The target was the HRDC domain of Ribonuclease D from Jannaschia sp.

Target sequence: SGRVVAIAQQLAAFRETYAQEKNVPRNRVLKDDALLELAGTKPKTVADLGKSRLLLRDARKGAIAEGLVAAVARGMSVPNSE

Starting nanobody, numbered sequentially along the chain: EVQLLESGGGEVQPGGSLRLSCAASGFTFSDYAMSWYRQAPGKQREWVSVIFPGDTTLYAESVKGRFTISRDNAKNTLYLQMSSLRAEDTAVYYCAKPKTDIWFPDNLGGFYWGQGTLVTVKP

Predicted structure:
Amino acid sequence: SGRVVAIAQQLAAFRETYAQEKNVPRNRVLKDDALLELAGTKPKTVADLGKSRLLLRDARKGAIAEGLVAAVARGMSVPNSE
Amino acid sequence: EVQLLESGGGEVQPGGSLRLSCAASGFTFSDYAMSWYRQAPGKQREWVSVIFPGDTTLYAESVKGRFTISRDNAKNTLYLQMSSLRAEDTAVYYCAKPKTDIWFPDNLGGFYWGQGTLVTVKP
């Protein structure tokens, strides 16, 4: 859906920015399958990330977890486009 | 030009309360995550709280249950209500706006910062 796509775009943008700022591979931040899972499940809290089956253990806490929740929140707030 | 101006700092006794404000201009306020950070003397600047578009909030563990972030999009103002203050909360508090729409807590070079407001909790 358009909402899922907006969230996925924000998750991808977070992943790219974090990976570049921390000088780590994108897949160490967030794998594509987990990205798509989160765009669908729309976690609102860091605790919600604990329900993920695909998210890397290190992405469930700390700065990555907080950045993931931020990206989902940003994608949820994007106005619908026609 | 992005401008952020904090106010509301001061001296307070342990257990006391303060409300910080951050007047923002130069961007569409409601479109961005807005956050509070603090820096005690000799320490690294640390994240305190963030409020996202749509008003979901997160807090650093050290302040959870004692601090409340909020904002008034009509007034372009970010708030931090601080309660049950402790000596370790003494710091300069900063309002932060990410330079892009991407936020994560330790992306410190990726923010615009206010000038800060000093909170002193007396021992």

Every structure and binding outcome below is a prediction from a modeled interface, not a measurement.

The first mutant carried D101L in the nanobody's CDR3, and its predicted affinity fell. D101 had rested against target R74 and formed a salt bridge with it. Leucine still touched that arginine, and binder D106 gained a contact with target A63, but the salt bridge was gone. A hydrocarbon side chain offers no polar partner to a guanidinium group, which was probably the cost. The starting design remained the parent, the sequence on which the next mutant was built.

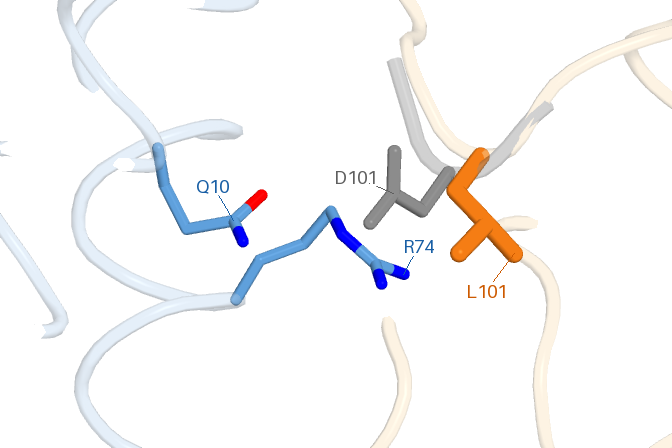
D101L beside target Q10 and R74, with the old side chain in gray, the new one in orange and target residues in blue. These views use one predicted model apiece and draw its polar contacts as dashes; the text follows the consensus of the predictions, so the two can differ.

Combining P53G in CDR2 with I102V in CDR3 left predicted affinity about the same. P53 had only grazed target A73, R74 and S77, and glycine made no lasting contact. Valine, one carbon smaller than isoleucine, covered the same helical patch of target A13, F14 and T17. Meanwhile, binder D101 traded its salt bridge to target R74 for a backbone hydrogen bond, and binder F104 reached target T17. The parent was kept.

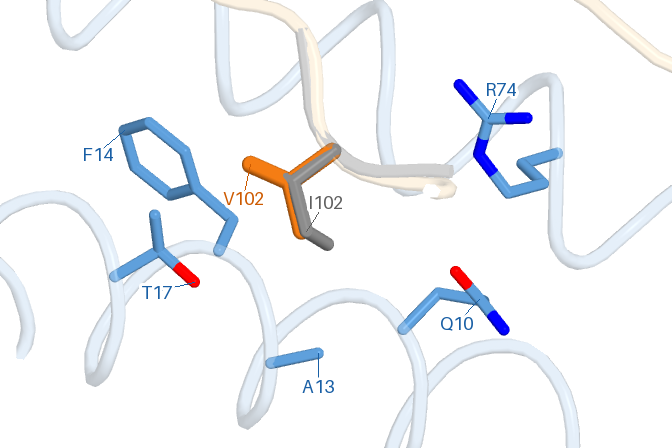
I102V with target Q10, A13, F14, T17 and R74.

With G54P and D101N together, predicted binding was weaker. Proline brought a faint contact with target S77 where glycine had made no steady one, while N101 lost the salt bridge and merely brushed target Q10 and R74. Binder D31 lost its backbone hydrogen bond to target R74, and binder L58 left target E66, although binder T56 and F104 gained contacts with target A73 and T17, respectively. The looser hold on R74 may have mattered, but neither substitution could be blamed alone, and the pair was dropped.

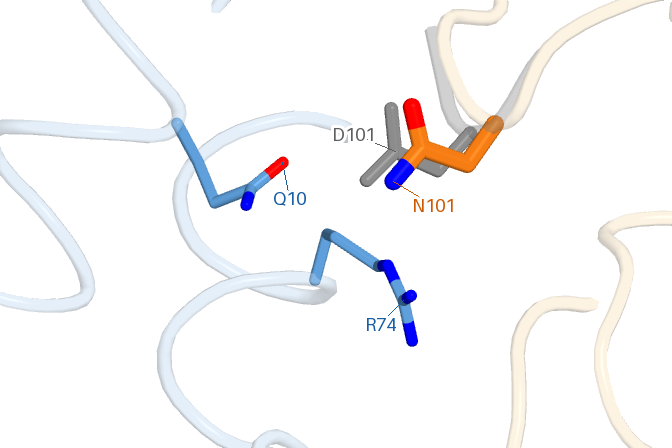
D101N next to target Q10 and R74.

The pair F52L and F104N was expected to reduce affinity greatly. In the parent, F52 of CDR2 lay across target V69, A70 and A73, while F104 of CDR3 sat against target F14, Y18 and E21 on another helix. The mutant could not be placed on the target with confidence, so its contacts could not show how the loss divided between the two positions. It was discarded.

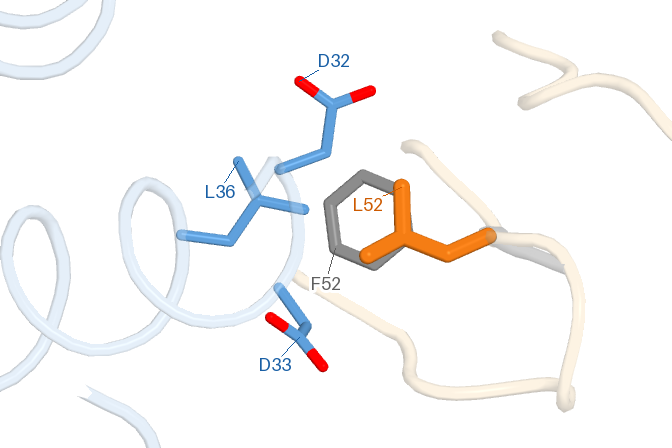
F52L near target D32, D33 and L36, with the old binder laid onto the new pose.

P53G by itself made little difference to predicted affinity. The proline's glancing contacts with target A73, R74 and S77 disappeared, as did the contact between binder L58 and target E66. In exchange, binder T56 met target A73, and binder D101 added a backbone hydrogen bond to target R74. The proline seemed to contribute little, and the parent stayed as it was.

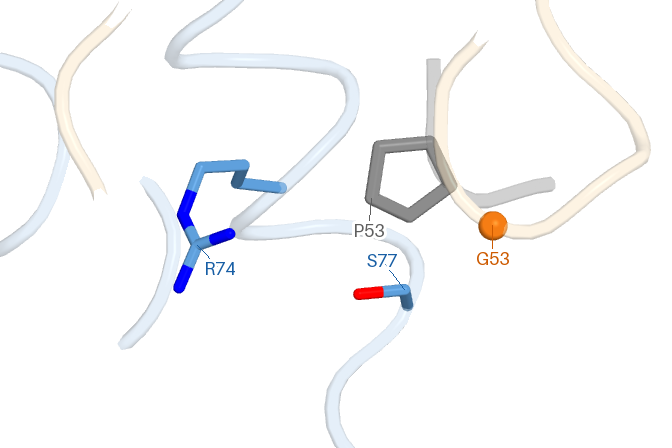
P53G alongside target R74 and S77.

Predicted affinity dropped steeply with F104Y, which was not kept. Tyrosine added only a hydroxyl to the ring that had nestled against target F14, Y18 and E21, yet no reliable binding pose emerged. One plausible reading was that this site had neither room nor a suitable hydrogen-bond partner for a polar group at the ring's tip.

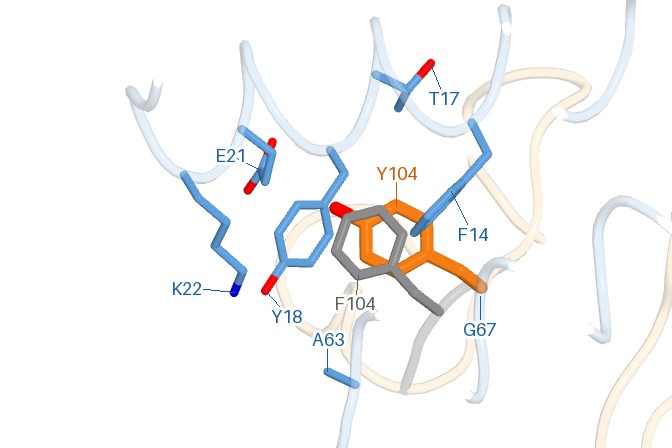
F104Y among target F14, T17, Y18, E21, K22, A63 and G67.

The single substitution F52I gave far weaker predicted binding and was rejected. Phenylalanine had covered target V69, A70 and A73, whereas the isoleucine mutant had no dependable placement. Since both side chains are hydrophobic, that property alone was apparently not enough in this parent, but the contacts offered no fuller explanation.

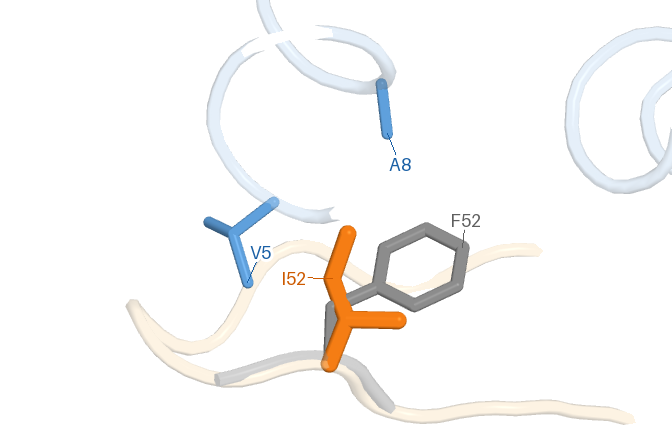
F52I near target V5 and A8, with the old binder superimposed on the new pose.

When D101N was combined with I102V, predicted affinity rose. N101 stayed against target R74 and replaced the salt bridge with a hydrogen bond, while V102 preserved the contacts with target A13, F14 and T17. A neutral amide could apparently serve the arginine well, suggesting that position 101 needed polarity more than charge. Each substitution had appeared earlier in another pair without benefit, so the gain could be credited only to the combination. This mutant became the parent.

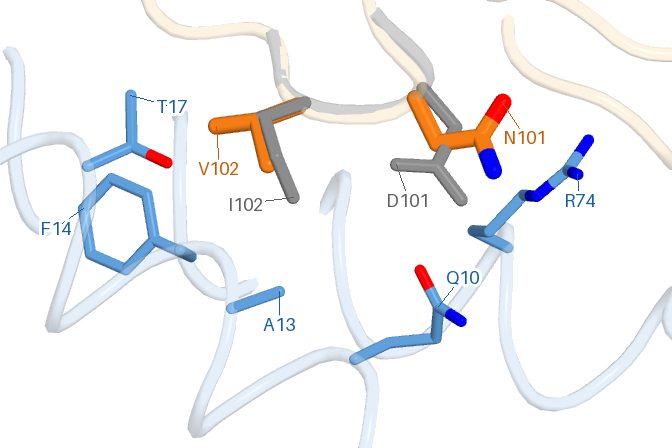
D101N and I102V with target Q10, A13, F14, T17 and R74.

On the new parent, P53L with D106L made predicted affinity much lower. P53 had been only lightly engaged with target A73, R74 and S77, but D106 in CDR3 had formed a salt bridge with target K22. No trustworthy complex was obtained for the mutant. Losing the charge pair was a plausible cause, although added bulk at position 53 could not be excluded. Neither change was carried forward.

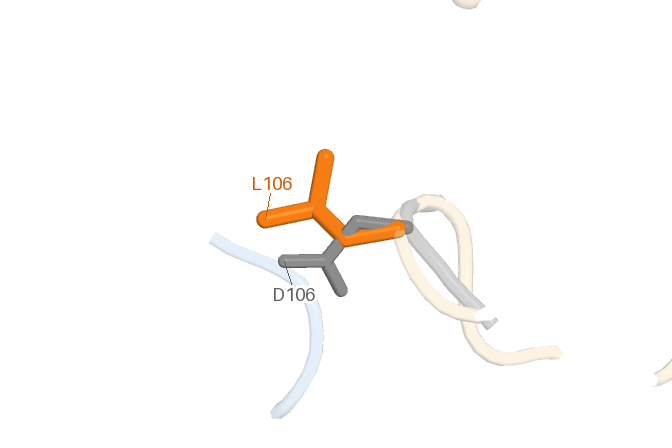
D106L with the old binder laid onto the new pose and no target residue close enough to be drawn.

The CDR3 substitutions W103Y and P105Y together weakened predicted binding severely. W103 had leaned on target E66 and A70, and P105 on target A63 and E66, all along one helical stretch. The mutant shrank one side chain and enlarged the other, also removing proline's restraint on the loop. Its placement was too uncertain to separate these effects, and the parent was retained.

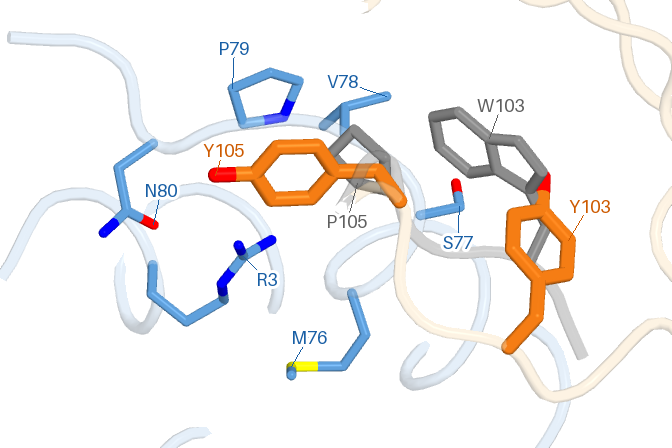
W103Y and P105Y near target R3, M76, S77, V78, P79 and N80, with the old binder overlaid on the new pose.

F104W caused a large fall in predicted affinity. Tryptophan kept the contacts with target F14, Y18 and E21 and even added T17. Elsewhere, however, binder N101 lost its hydrogen bond to target R74, and binder L58 parted from target E66. The bigger ring may have fitted only by shifting the rest of the nanobody, a reminder that a local gain must be weighed against the whole interface. F104 stayed.

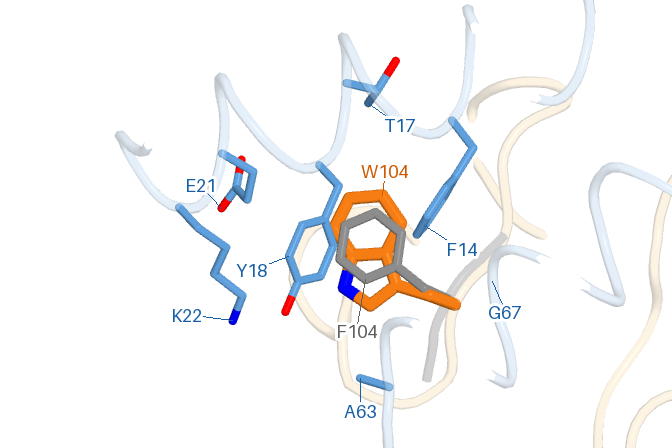
F104W surrounded by target F14, T17, Y18, E21, K22, A63 and G67.

For the mutant bearing P53G and F104H, predicted binding was far weaker, and it was set aside. The modeling gave no convincing pose from which to read new contacts. Because P53G alone had been roughly neutral in the earlier parent, histidine was the likelier cause. Its smaller, more polar ring was probably a poor substitute for phenylalanine against target F14 and Y18.

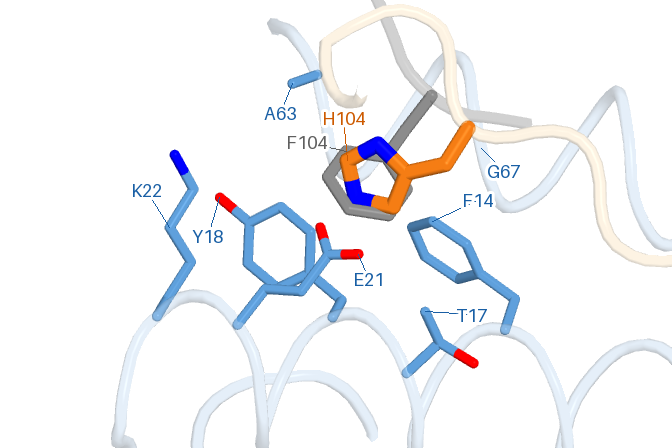
F104H with target F14, T17, Y18, E21, K22, A63 and G67.

In CDR1, D31S left predicted affinity essentially unchanged. Aspartate and serine both made a backbone hydrogen bond to target R74, and such a bond can survive a change of side chain. The negative charge at this position appeared dispensable, but serine brought no clear advantage and was not adopted.

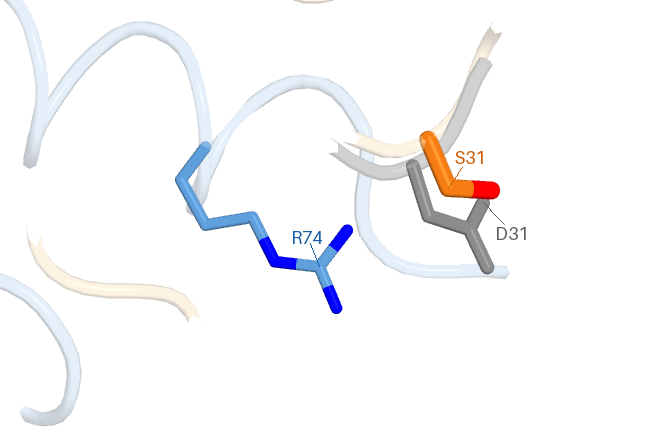
D31S beside target R74.

W103Y on its own was expected to reduce affinity sharply. The nanobody settled into a different pose, in which Y103 touched target Q9 instead of the E66 and A70 that tryptophan had contacted. This suggested that the broad indole ring helped seat CDR3 on the helix in a way the smaller phenol could not. The parent kept W103.

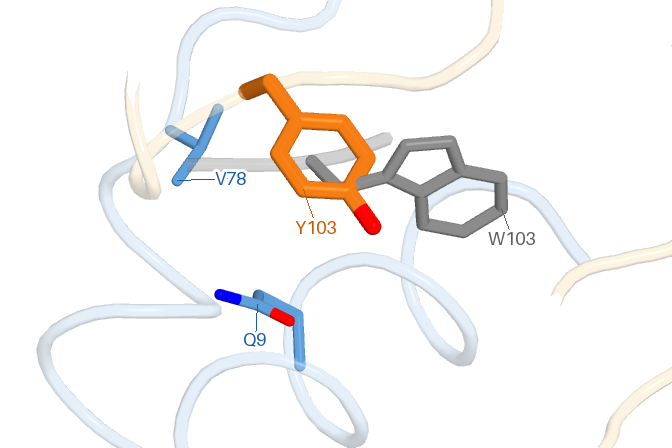
W103Y near target Q9 and V78, with the old binder superimposed on the new pose.

With D31R, predicted affinity was slightly higher. Arginine made the same backbone hydrogen bond to target R74 as aspartate had, and no new contact appeared, so the contacts did not explain the small gain. Reversing the charge was evidently tolerated even near a target arginine. R31 joined N101 and V102 in the parent.

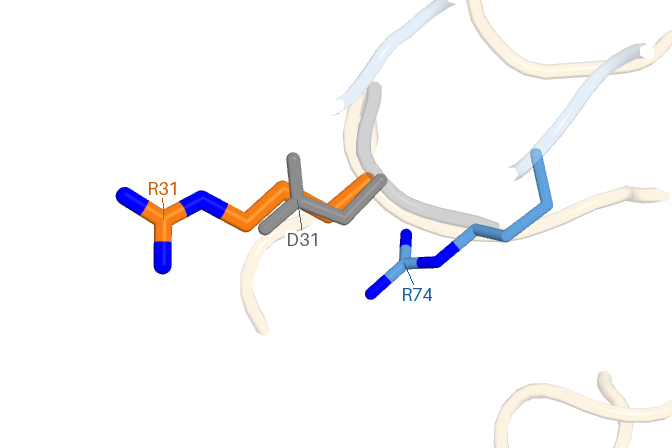
D31R beside target R74.

R31E together with P105H produced about the same predicted binding as the parent. E31 preserved the backbone hydrogen bond to target R74. H105 kept proline's contacts with target A63 and E66 and added both backbone and side-chain hydrogen bonding to E66, while binder F104 reached target A63. Against that, framework residue W47 of the binder lost target E66, and binder W103 lost target A70. The gains and losses may have canceled, and neither substitution was taken up.

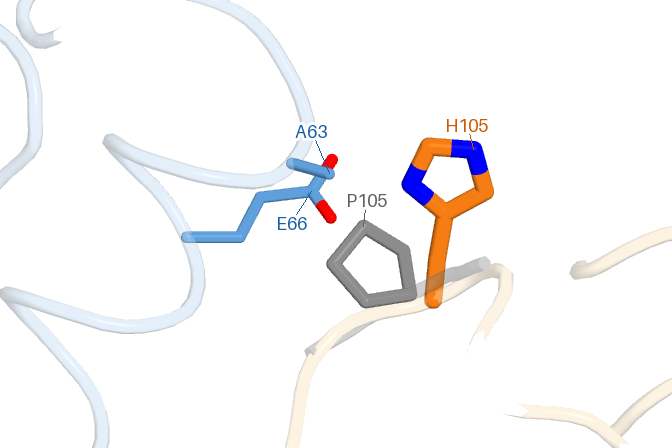
P105H with target A63 and E66.

F52V was expected to enhance affinity, and it was carried forward. Where phenylalanine had touched target V69, A70 and A73, valine touched A70, A73 and R74, a little farther along the helix. Binder T56 also came against target A73, and binder D106 added a backbone hydrogen bond to target K22. The compact side chain may have let CDR2 settle closer to this alanine-rich surface. The contacts did not reveal why the similar isoleucine had fared so badly, and because F52I was made in an earlier parent, either side-chain size or the surrounding sequence could have been responsible.

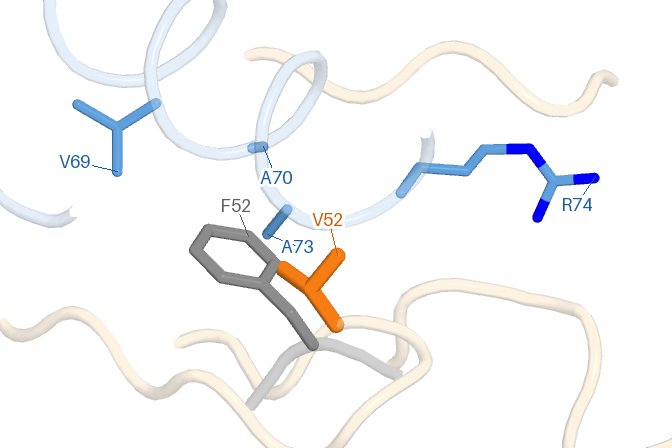
F52V against target V69, A70, A73 and R74.

The best design overall carried D31R, F52V, D101N and I102V. Its predicted affinity was far higher than that of the starting nanobody, and its interface was modeled with confidence.

Final sequence: EVQLLESGGGEVQPGGSLRLSCAASGFTFSRYAMSWYRQAPGKQREWVSVIVPGDTTLYAESVKGRFTISRDNAKNTLYLQMSSLRAEDTAVYYCAKPKTNVWFPDNLGGFYWGQGTLVTVKP

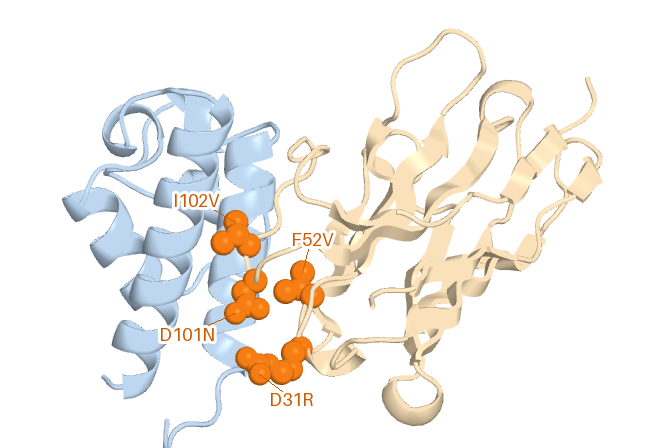
The whole final complex, with the target in pale blue, the binder in pale orange and the side chains of D31R, F52V, D101N and I102V as orange spheres.

Taken together, the predictions favored a binder whose CDR3 laid two particular aromatic rings on the target's helices: phenylalanine at 104 against target F14, T17, Y18 and E21, and tryptophan at 103 against target E66 and A70. Compact nonpolar residues flanked them, with binder V102 on target A13, F14 and T17, and binder P105 on target A63 and E66. In the final background, valine suited position 52, facing target A70, A73 and R74, while binder W47, T56 and L58 extended the coverage of that helix.

Around this core, the predictions favored polar partners for the target's basic residues. Position 101 called for a side chain able to bond with target R74, and did best as asparagine paired with V102. Aspartate at 106 supplied a salt bridge to target K22, though its contribution was never isolated. Position 31 bonded through the backbone and accepted varied side chains, with a slight preference for arginine, and position 53 tolerated glycine. The changes to avoid were a larger or more polar ring at 104, tyrosine at 103, leucine at 101 and, at least in the starting background, isoleucine at 52.